# Antibody mutations at an arginine-rich site on a GreA/GreB domain

Arginine side chains are long, flexible and costly to strip of water, so an antibody that buries them must supply polar partners. The target, a GreA/GreB C-terminal domain-containing protein from Alphaproteobacteria, presents a cluster of them beside a hydrophobic patch. All structures and binding outcomes here are predictions, with no experimental measurements behind them.

Target sequence: MHFGATVSIVRDGGRRQTFRIVGEDEADPAHGTLSHVSPLARALFGKEVGDTVEVANSQAEIVEIA

Starting antibody Fv: VH: QVQLLQSGAELVRPGASVTLSCKASGYTSTENSFHWVKQTPVRGLDWIGAFNIDRDKQASNQKVKGRAILTADKSSSTAYMELRSLTSEDSAVYYCTRDIVINDTYVWGTGTTVTVSS VL: DVLMTQTPLSLPVSLGGQASISCRSSQSLDEGYGLHELEWYLQKPGQSPKLLIYKVSIRASGVPDRFSGSGSGTDFTLKISRVETEDLGVYYCFQHDYIPETFGGGTKLEIK

Backbone model:
């Protein structure tokens, strides 16, 4: 996973969430972008499809990186 | 324009089981999770759980304590919820909803009224 | 479980007036803890709930711009300017950052 990627994850509850990794000044979580310095973005760095990360109180699986 | 058509009203006795169905029609692009939501006048809306067809995996609210069995048949695009060991507290309207990844929106079904009476 | 607390429970308004509904979560939804998956629904009498706002502030397709959402962390607000009769019903906030997913208790919008 790299800067500028669009990432889709599937949460333990079954929800699919999609967001794009952007610069800190460009991030707007309400519009599906996530700062590259956020804890979640840092956890995603270097990960691949099939890897897991923690989101809120659950695990999430990366299902797509574009 | 995905539509969710739910099965008809149920009148059941305490201790019995009921199975509710939810059939999806229309275009569905990427996400295959069905969610179930209970509504009563007192508590409003309560999330029961979800079934992900692609992952063949259920998640449930602990409040139902394993009494809800969530499944789906991909070939008929139909989701099912079996509620076991019914009590009067299970009397409610039950909605199915579907997570439509395009627009990050849910489509809600028409609702099924379940009445549990002795 | 994340508790979603809505106030007020009942909100009488005049036609053409403004309404403001508050929703507070017991856990933060910000990007350090979640992805701000906070939504607002309207349920009109006899109908299923209908999405108005997702991700705190984004209006769903077809929702008039007199509906606006705001907030972050634990405090969220839905505002409705120039209330019309079609806006009457029960409003719910909803979060799906945390499992189990949880709704607020509802706010009934009604005419004075």
């Amino acid at each position: 996973m790299h800067f500028g990627a669009t990432v889709s994850i599937v949460r333990d509850g079954g929800r699919r969430q999609t967001f794009r990794i952007v610069g800190e000044d460009e991030a707007d979580p309400a519009h599906g972008t996530l700062s590259h310095v956020s804890p979640l973005a840092r956890a995603l760095f270097g990960k691949e499809v099939g890897d897991t990360v923690e989101v809120a109180n659950s695990q999430a699986e990366i299902v797509e990186i574009a | 324009q995905v539509q969710l058509l739910q099965s008809g009203a149920e009148l059941v006795r305490p201790g019995a089981s009921v199975t509710l169905s939810c059939k999806a029609s229309g275009y569905t692009s990427t996400e295959n999770s069905f969610h179930w939501v209970k509504q009563t006048p007192v508590r409003g809306l309560d999330w029961i759980g979800a079934f992900n067809i692609d992952r063949d995996k259920q998640a449930s609210n602990q409040k139902v304590k394993g009494r809800a069995i969530l499944t789906a048949d991909k070939s008929s695009s139909t989701a099912y919820m079996e509620l076991r060991s019914l009590t009067s507290e299970d009397s409610a309207v039950y909605y199915c909803t579907r997570d439509i990844v395009i627009n990050d929106t849910y489509v809600w079904g028409t609702g099924t009224t379940v009445t549990v009476s002795s | 479980d994340v508790l979603m607390t809505q106030t007020p429970l009942s909100l009488p308004v005049s036609l053409g007036g403004q309404a403001s509904i508050s929703c507070r979560s017991s856990q933060s939804l910000d990007e350090g803890y979640g992805l701000h998956e906070l939504e607002w629904y309207l349920q009109k009498p006899g109908q299923s709930p209908k999405l108005l706002i997702y991700k705190v502030s984004i209006r769903a397709s077809g929702v008039p711009d007199r509906f606006s959402g705001s907030g972050s962390g634990t405090d969220f607000t839905l505002k409705i300017s120039r209330v019309e009769t079609e806006d009457l019903g029960v409003y719910y906030c909803f979060q799906h950052d945390y499992i189990p997913e949880t709704f607020g208790g509802g706010t009934k919008l009604e005419i004075k």

Numbering is sequential along each chain, and residues without a chain label belong to the target. Each trial modifies, and is compared with, the best design so far.

## The rim of the site

Trial 1 combines heavy-chain E31H, where the glutamate rests against Arg16, with light-chain E31L, where it has no steady contact. Predicted binding is about unchanged, so the starting design stays. In a shifted pose, the histidine still meets Arg16 and the leucine reaches Ala56, while other light-chain contacts come and go.

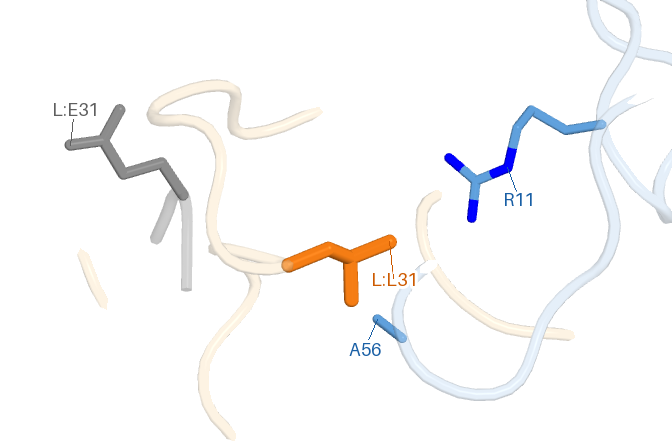
Light-chain E31L near Arg11 and Ala56, overlaid on the new pose, with the old side chain gray, the new one orange and target residues blue. Each close-up shows one of several predicted models, with close polar atoms joined by dashes; a bond that most other predictions lack is treated as absent in the text.

Trial 2 makes light-chain G34I and I99Y. The glycine has no steady contact, while the isoleucine touches Asp12 and makes a backbone hydrogen bond to Asn57. The modelled interface is no better or worse, and neither mutation is kept. The new isoleucine meets Ala56, and the tyrosine touches Arg11 and bonds to the Asp12 backbone. Heavy-chain Tyr106 loses Arg15, perhaps offsetting these gains.

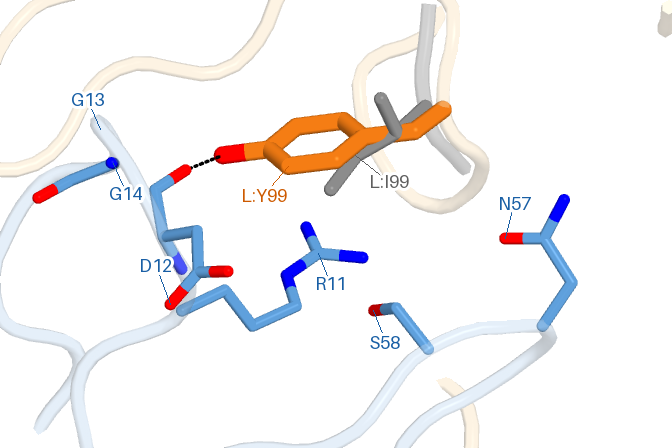
Light-chain I99Y near Arg11, Asp12 and Asn57.

## Partners for Arg15 and Gln17

Trial 3 introduces heavy-chain S33N and light-chain Y33A and E101D. The serine grazes Gly14, the tyrosine brushes Val55 and Ala56, and the glutamate forms a salt bridge with Arg15. This variant is less likely to bind, by the model, and cannot be placed reliably. Losing the ring or shortening the acid could be responsible.

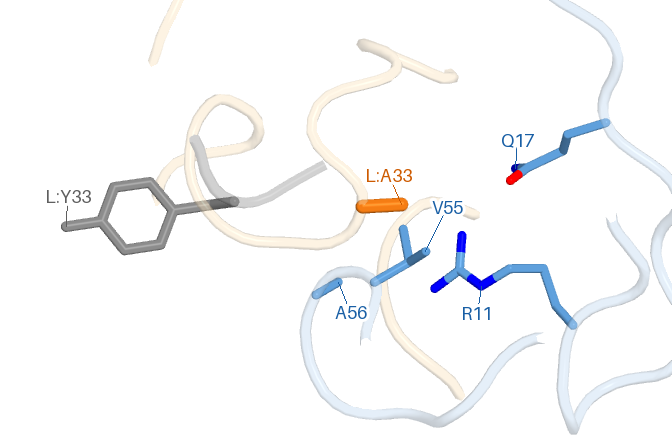
Light-chain Y33A near Val55 and Ala56, overlaid on the earlier design's pose.

Trial 4 brings together heavy-chain N52E, at the edge of Val10 and Gly14, light-chain E37R, against Gln17, and light-chain S57R, just reaching Ala30. Predicted binding weakens, and no dependable pose emerges. The added arginines may be repelled by those of the target.

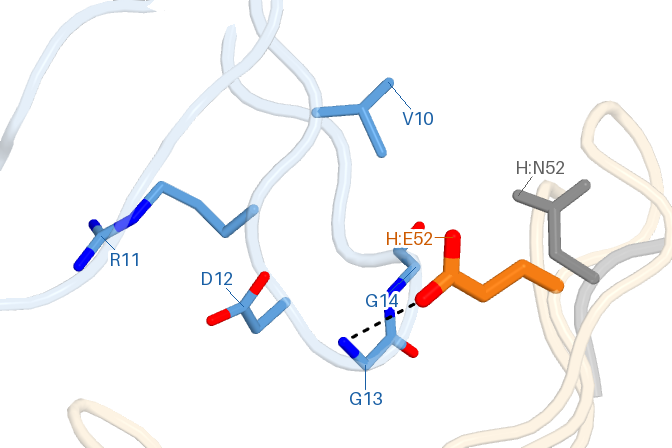
Heavy-chain N52E near Val10 and Gly14.

In trial 5, light-chain E37D, D97N and I99T alter residues that contact Gln17, the Arg11 region and Asp12/Asn57, respectively. The modelled interface deteriorates. The pose is too uncertain to assign contacts or a cause.

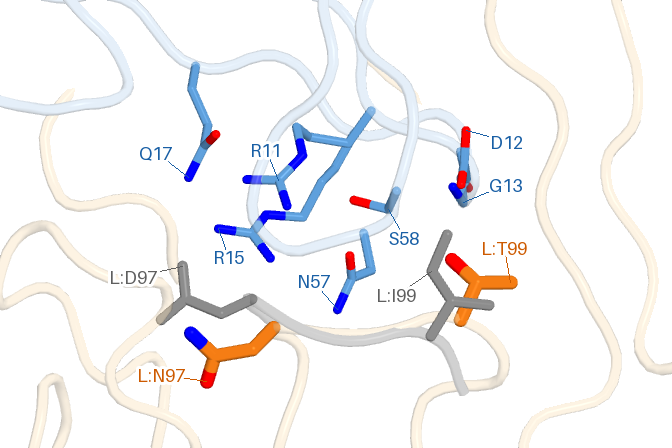
Light-chain I99T and D97N near Arg11, Asp12 and Asn57.

## The light-chain loops and nonpolar surface

Trial 6 pairs light-chain I58F, which lies against Ala30 and His31, with light-chain Y98S, against Ala56 and Asn57. The variant is predicted to bind more weakly. Phenylalanine retains its partners, but serine only grazes Asn57. The pose shifts and heavy-chain His35 and Asp99 release Arg15, a loss that new salt bridges apparently fail to repay.

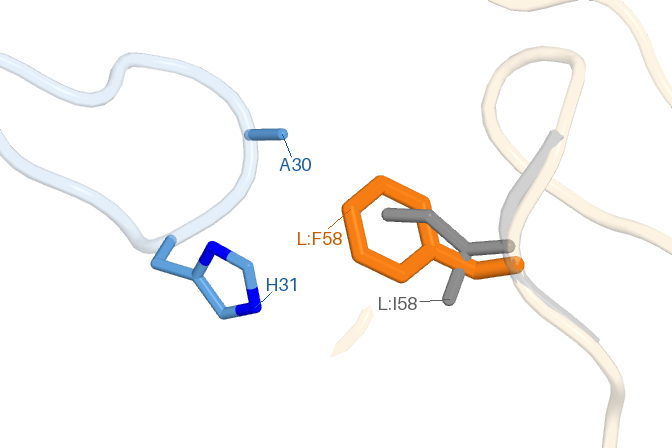
Light-chain I58F near Ala30 and His31, overlaid on the new pose.

Trial 7 makes heavy-chain A59E and light-chain F94Y and D97P. The alanine skims Asp12 and Gly13, the phenylalanine skims Arg15, and the aspartate has a backbone hydrogen bond to Arg11. The model finds binding about equally likely, so the starting design remains. In a shifted pose, the tyrosine gains a hydrogen bond to Arg15 while heavy-chain Tyr106 loses one, and proline hardly reaches Arg11. The exchanges appear to cancel.

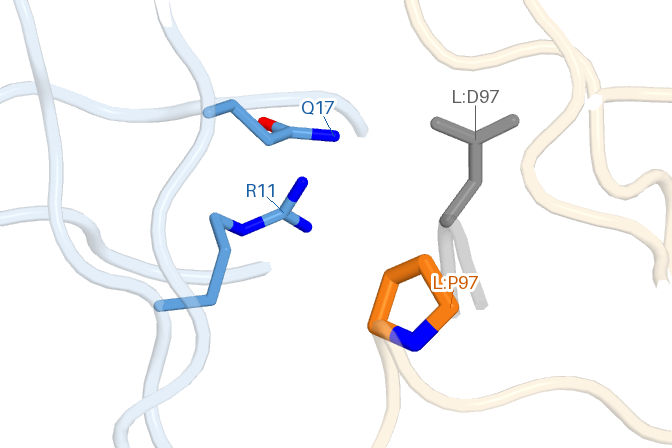
Light-chain D97P near Arg11 and Gln17.

Trial 8 combines heavy-chain N32D and D99N with light-chain Y33F. The asparagine has no steady contact, the aspartate pairs with Arg15, and the tyrosine brushes Val55 and Ala56. This variant is predicted to bind more tightly and becomes the best design so far.

The pose shifts, seating light-chain Phe33 against Leu34, Leu40 and Val55, while light-chain Glu31 gains a salt bridge to Arg11. Heavy-chain Asp32 and Asn99 only graze Arg16 and Arg15, respectively. Removing the hydroxyl plausibly makes the ring easier to bury among nonpolar side chains, although no mutation is tested alone.

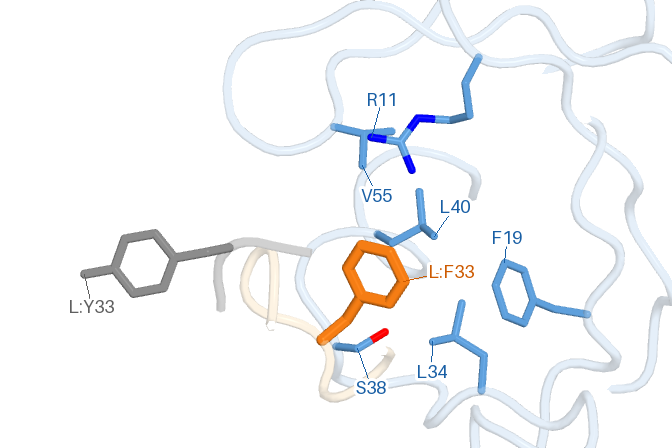
Light-chain Y33F near Leu34, Leu40 and Val55, overlaid on the new pose.

Trial 9 tests light-chain L35I and H96F. The leucine spans Phe19, Pro29 and Ala30, and the histidine lies against Arg15. By the model, binding becomes less likely. Phenylalanine still meets Arg15, but isoleucine keeps only Phe19, and light-chain Phe33 loses Leu34. Branching nearer the backbone may fit this surface poorly.

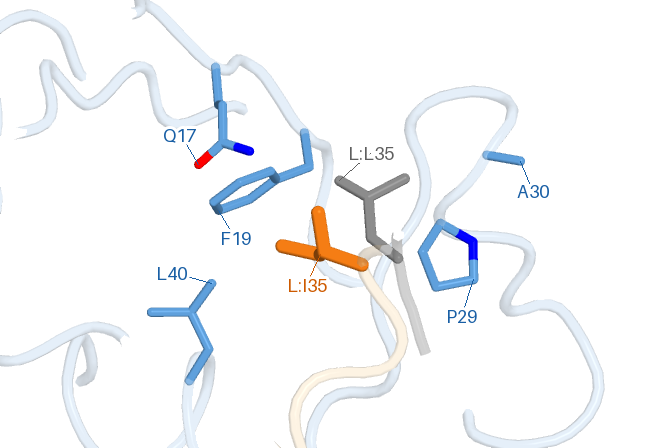
Light-chain L35I near Phe19, Pro29 and Ala30.

## Polar contacts along the arginine-bearing strands

Trial 10 joins heavy-chain H35W, where histidine hydrogen-bonds to Arg15, with light-chain K55I, against Ala30. The modelled interface deteriorates sharply. Both replacements keep their neighbours, but tryptophan lacks the hydrogen bond, and light-chain Glu31 loses Arg11 as the pose shifts. The larger ring may crowd the space around Arg15.

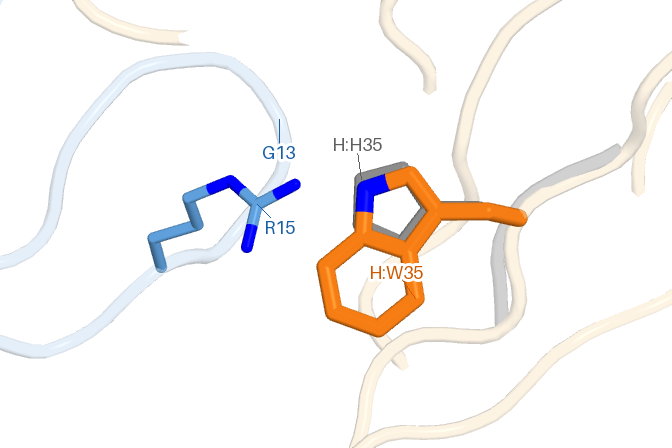
Heavy-chain H35W near Gly13 and Arg15, overlaid on the new pose.

Trial 11 makes heavy-chain S33T and light-chain E37L, at residues that hydrogen-bond to the Gly14 backbone and Gln17, respectively. Weaker binding is predicted. Threonine preserves its bond, whereas leucine can only rest against Gln17, and heavy-chain Glu31 and Val101 lose Arg16. Depriving the glutamine of a polar partner is one likely cost.

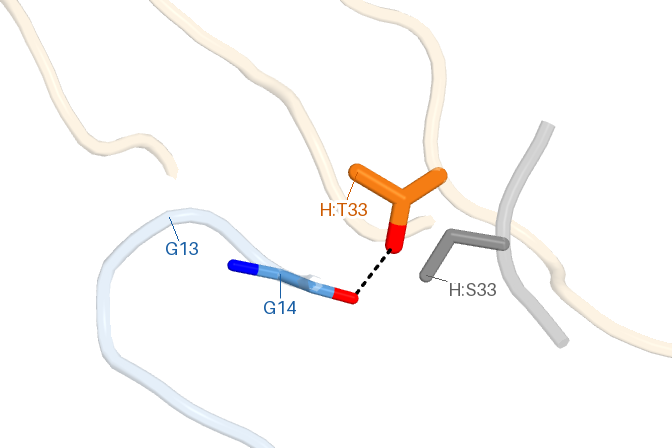
Heavy-chain S33T near Gly13 and Gly14.

Trial 12 introduces light-chain E31T, G34N and I58A. The glutamate engages Arg11 and Ala56, the glycine skims Pro29, and the isoleucine covers Ala30 and His31. The variant is less likely to bind, by the model. Threonine has no steady partner, and asparagine and alanine make only glancing contact. The lost salt bridge and reduced packing may both matter.

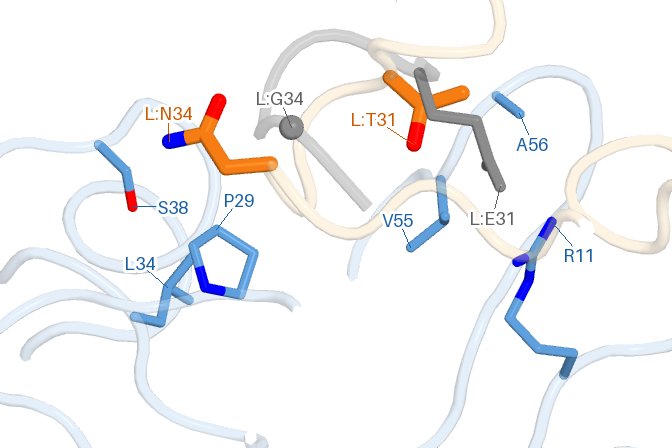
Light-chain E31T and G34N near Arg11, Pro29 and Ala56.

Trial 13 pairs light-chain E31D, again at the Arg11 salt bridge, with light-chain I99T, against Asp12 and Gly13. Predicted binding is much weaker, with no reliable pose. Aspartate may fall short of Arg11, and threonine puts a hydroxyl where a nonpolar group sat.

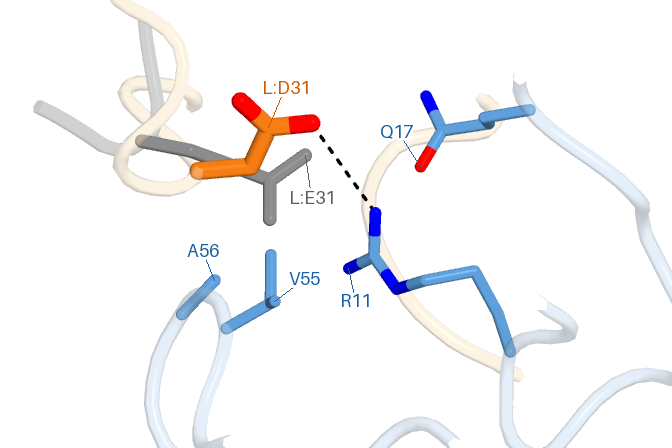
Light-chain E31D near Arg11 and Ala56.

## The Asp12–Gly14 turn and its neighbours

Trial 14 combines light-chain D97N, which now only grazes Arg11, with light-chain I99V, against Asp12 and Gly13. The modelled interface improves, and both mutations enter the best design so far. Asparagine makes no steady contact and valine keeps only Asp12, so the contacts do not explain the gain. Valine is shaped like the threonine of trials 5 and 13, hinting that polarity matters here, but the backgrounds differ.

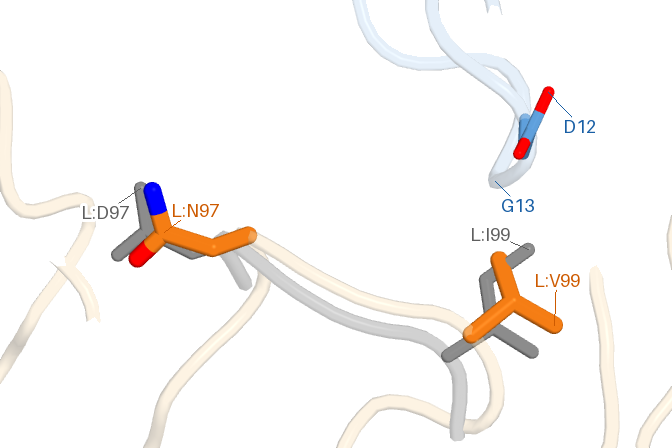
Light-chain I99V and D97N near Asp12 and Gly13.

Trial 15 makes heavy-chain R55K and light-chain L35I. The arginine touches Val10 and pairs with Glu61, while the leucine spans Phe19, Pro29 and Ala30. Binding is far less likely, by the model, and the pose is unresolved. Both mutations conserve chemical class, suggesting that side-chain shape matters at one or both positions.

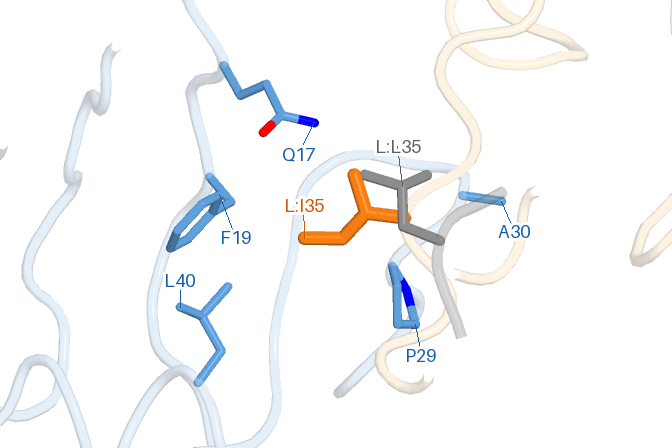
Light-chain L35I near Phe19, Pro29 and Ala30.

Trial 16 applies light-chain H96F and E101Y to residues flanking Arg15, the glutamate through a salt bridge. The variant is predicted to bind far more weakly. Both rings touch Arg15, and tyrosine also reaches Gly13, but the salt bridge and the heavy-chain His35 hydrogen bond disappear. Aromatic contact seems a poor substitute for these polar partners.

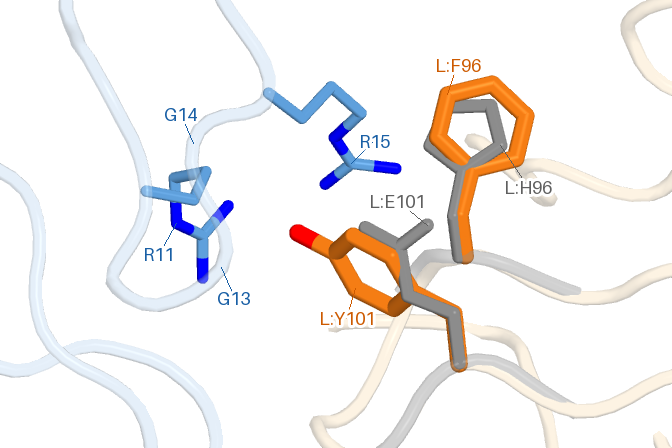
Light-chain E101Y and H96F near Gly13 and Arg15.

Trial 17 pairs heavy-chain N52I, which skims Gly14, with light-chain E37D, which hydrogen-bonds to Gln17. A large deterioration of the modelled interface follows. Isoleucine settles against Gly14, and aspartate abandons Gln17 for a salt bridge with Arg15, which loses heavy-chain His35. An added charge pair apparently cannot replace the original arrangement.

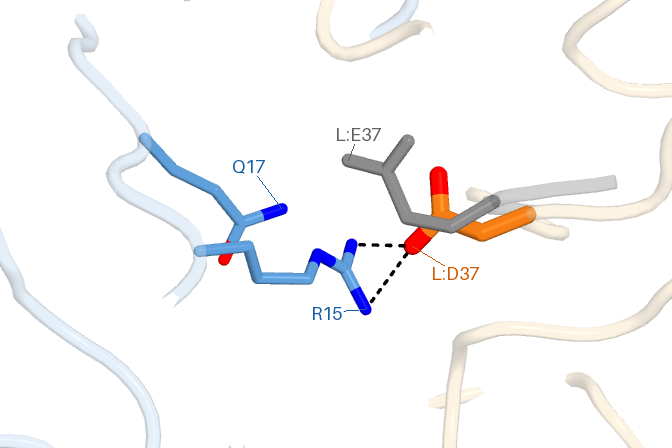
Light-chain E37D near Arg15 and Gln17.

Trial 18 combines heavy-chain N52I, beside Gly14, with light-chain H96F, against Arg15. Predicted binding weakens. Isoleucine covers Gly13 and Gly14 and phenylalanine meets Arg15, but light-chain Glu101 loses its close packing with that arginine. Both mutations may make these surroundings too nonpolar.

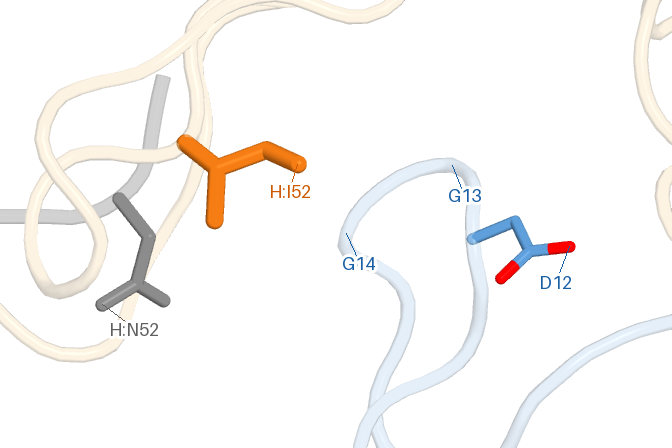
Heavy-chain N52I near Gly13 and Gly14.

## What the target wants from a binder

The best design overall comes from trial 14 and carries heavy-chain N32D and D99N with light-chain Y33F, D97N and I99V. It is predicted to bind far more tightly than the starting antibody, although confidence in its interface is moderate.

Final Fv: VH: QVQLLQSGAELVRPGASVTLSCKASGYTSTEDSFHWVKQTPVRGLDWIGAFNIDRDKQASNQKVKGRAILTADKSSSTAYMELRSLTSEDSAVYYCTRNIVINDTYVWGTGTTVTVSS VL: DVLMTQTPLSLPVSLGGQASISCRSSQSLDEGFGLHELEWYLQKPGQSPKLLIYKVSIRASGVPDRFSGSGSGTDFTLKISRVETEDLGVYYCFQHNYVPETFGGGTKLEIK

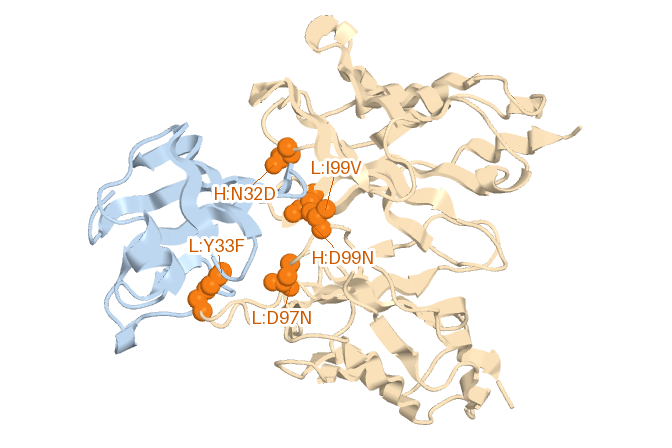
The final complex, with the target pale blue, the binder pale orange and side chains that differ from the start as orange spheres.

The predictions favor a polar enclosure for Arg15, built from heavy-chain His35 and light-chain His96 and Glu101, although the heavy-chain Asp99 salt bridge appears dispensable. They favor the reach of glutamate at light-chain 37 for Gln17 and, in the final pose, at light-chain 31 for Arg11. Heavy-chain Glu31 pairs with Arg16, heavy-chain Arg55 with Glu61, and heavy-chain Ser33 bonds to the Gly14 backbone.

On the nonpolar side, they favor light-chain Phe33 against Leu34, Leu40 and Val55, light-chain Leu35 across Phe19, Pro29 and Ala30, and light-chain Ile58 against Ala30 and His31. Valine suits light-chain 99, beside Asp12.

The predictions argue against replacing the polar partners of Arg15 with larger rings, shortening the interface glutamates, and placing isoleucine at light-chain 35 or heavy-chain 52, or threonine at light-chain 99. Because every trial changes several residues, each of these preferences remains an inference.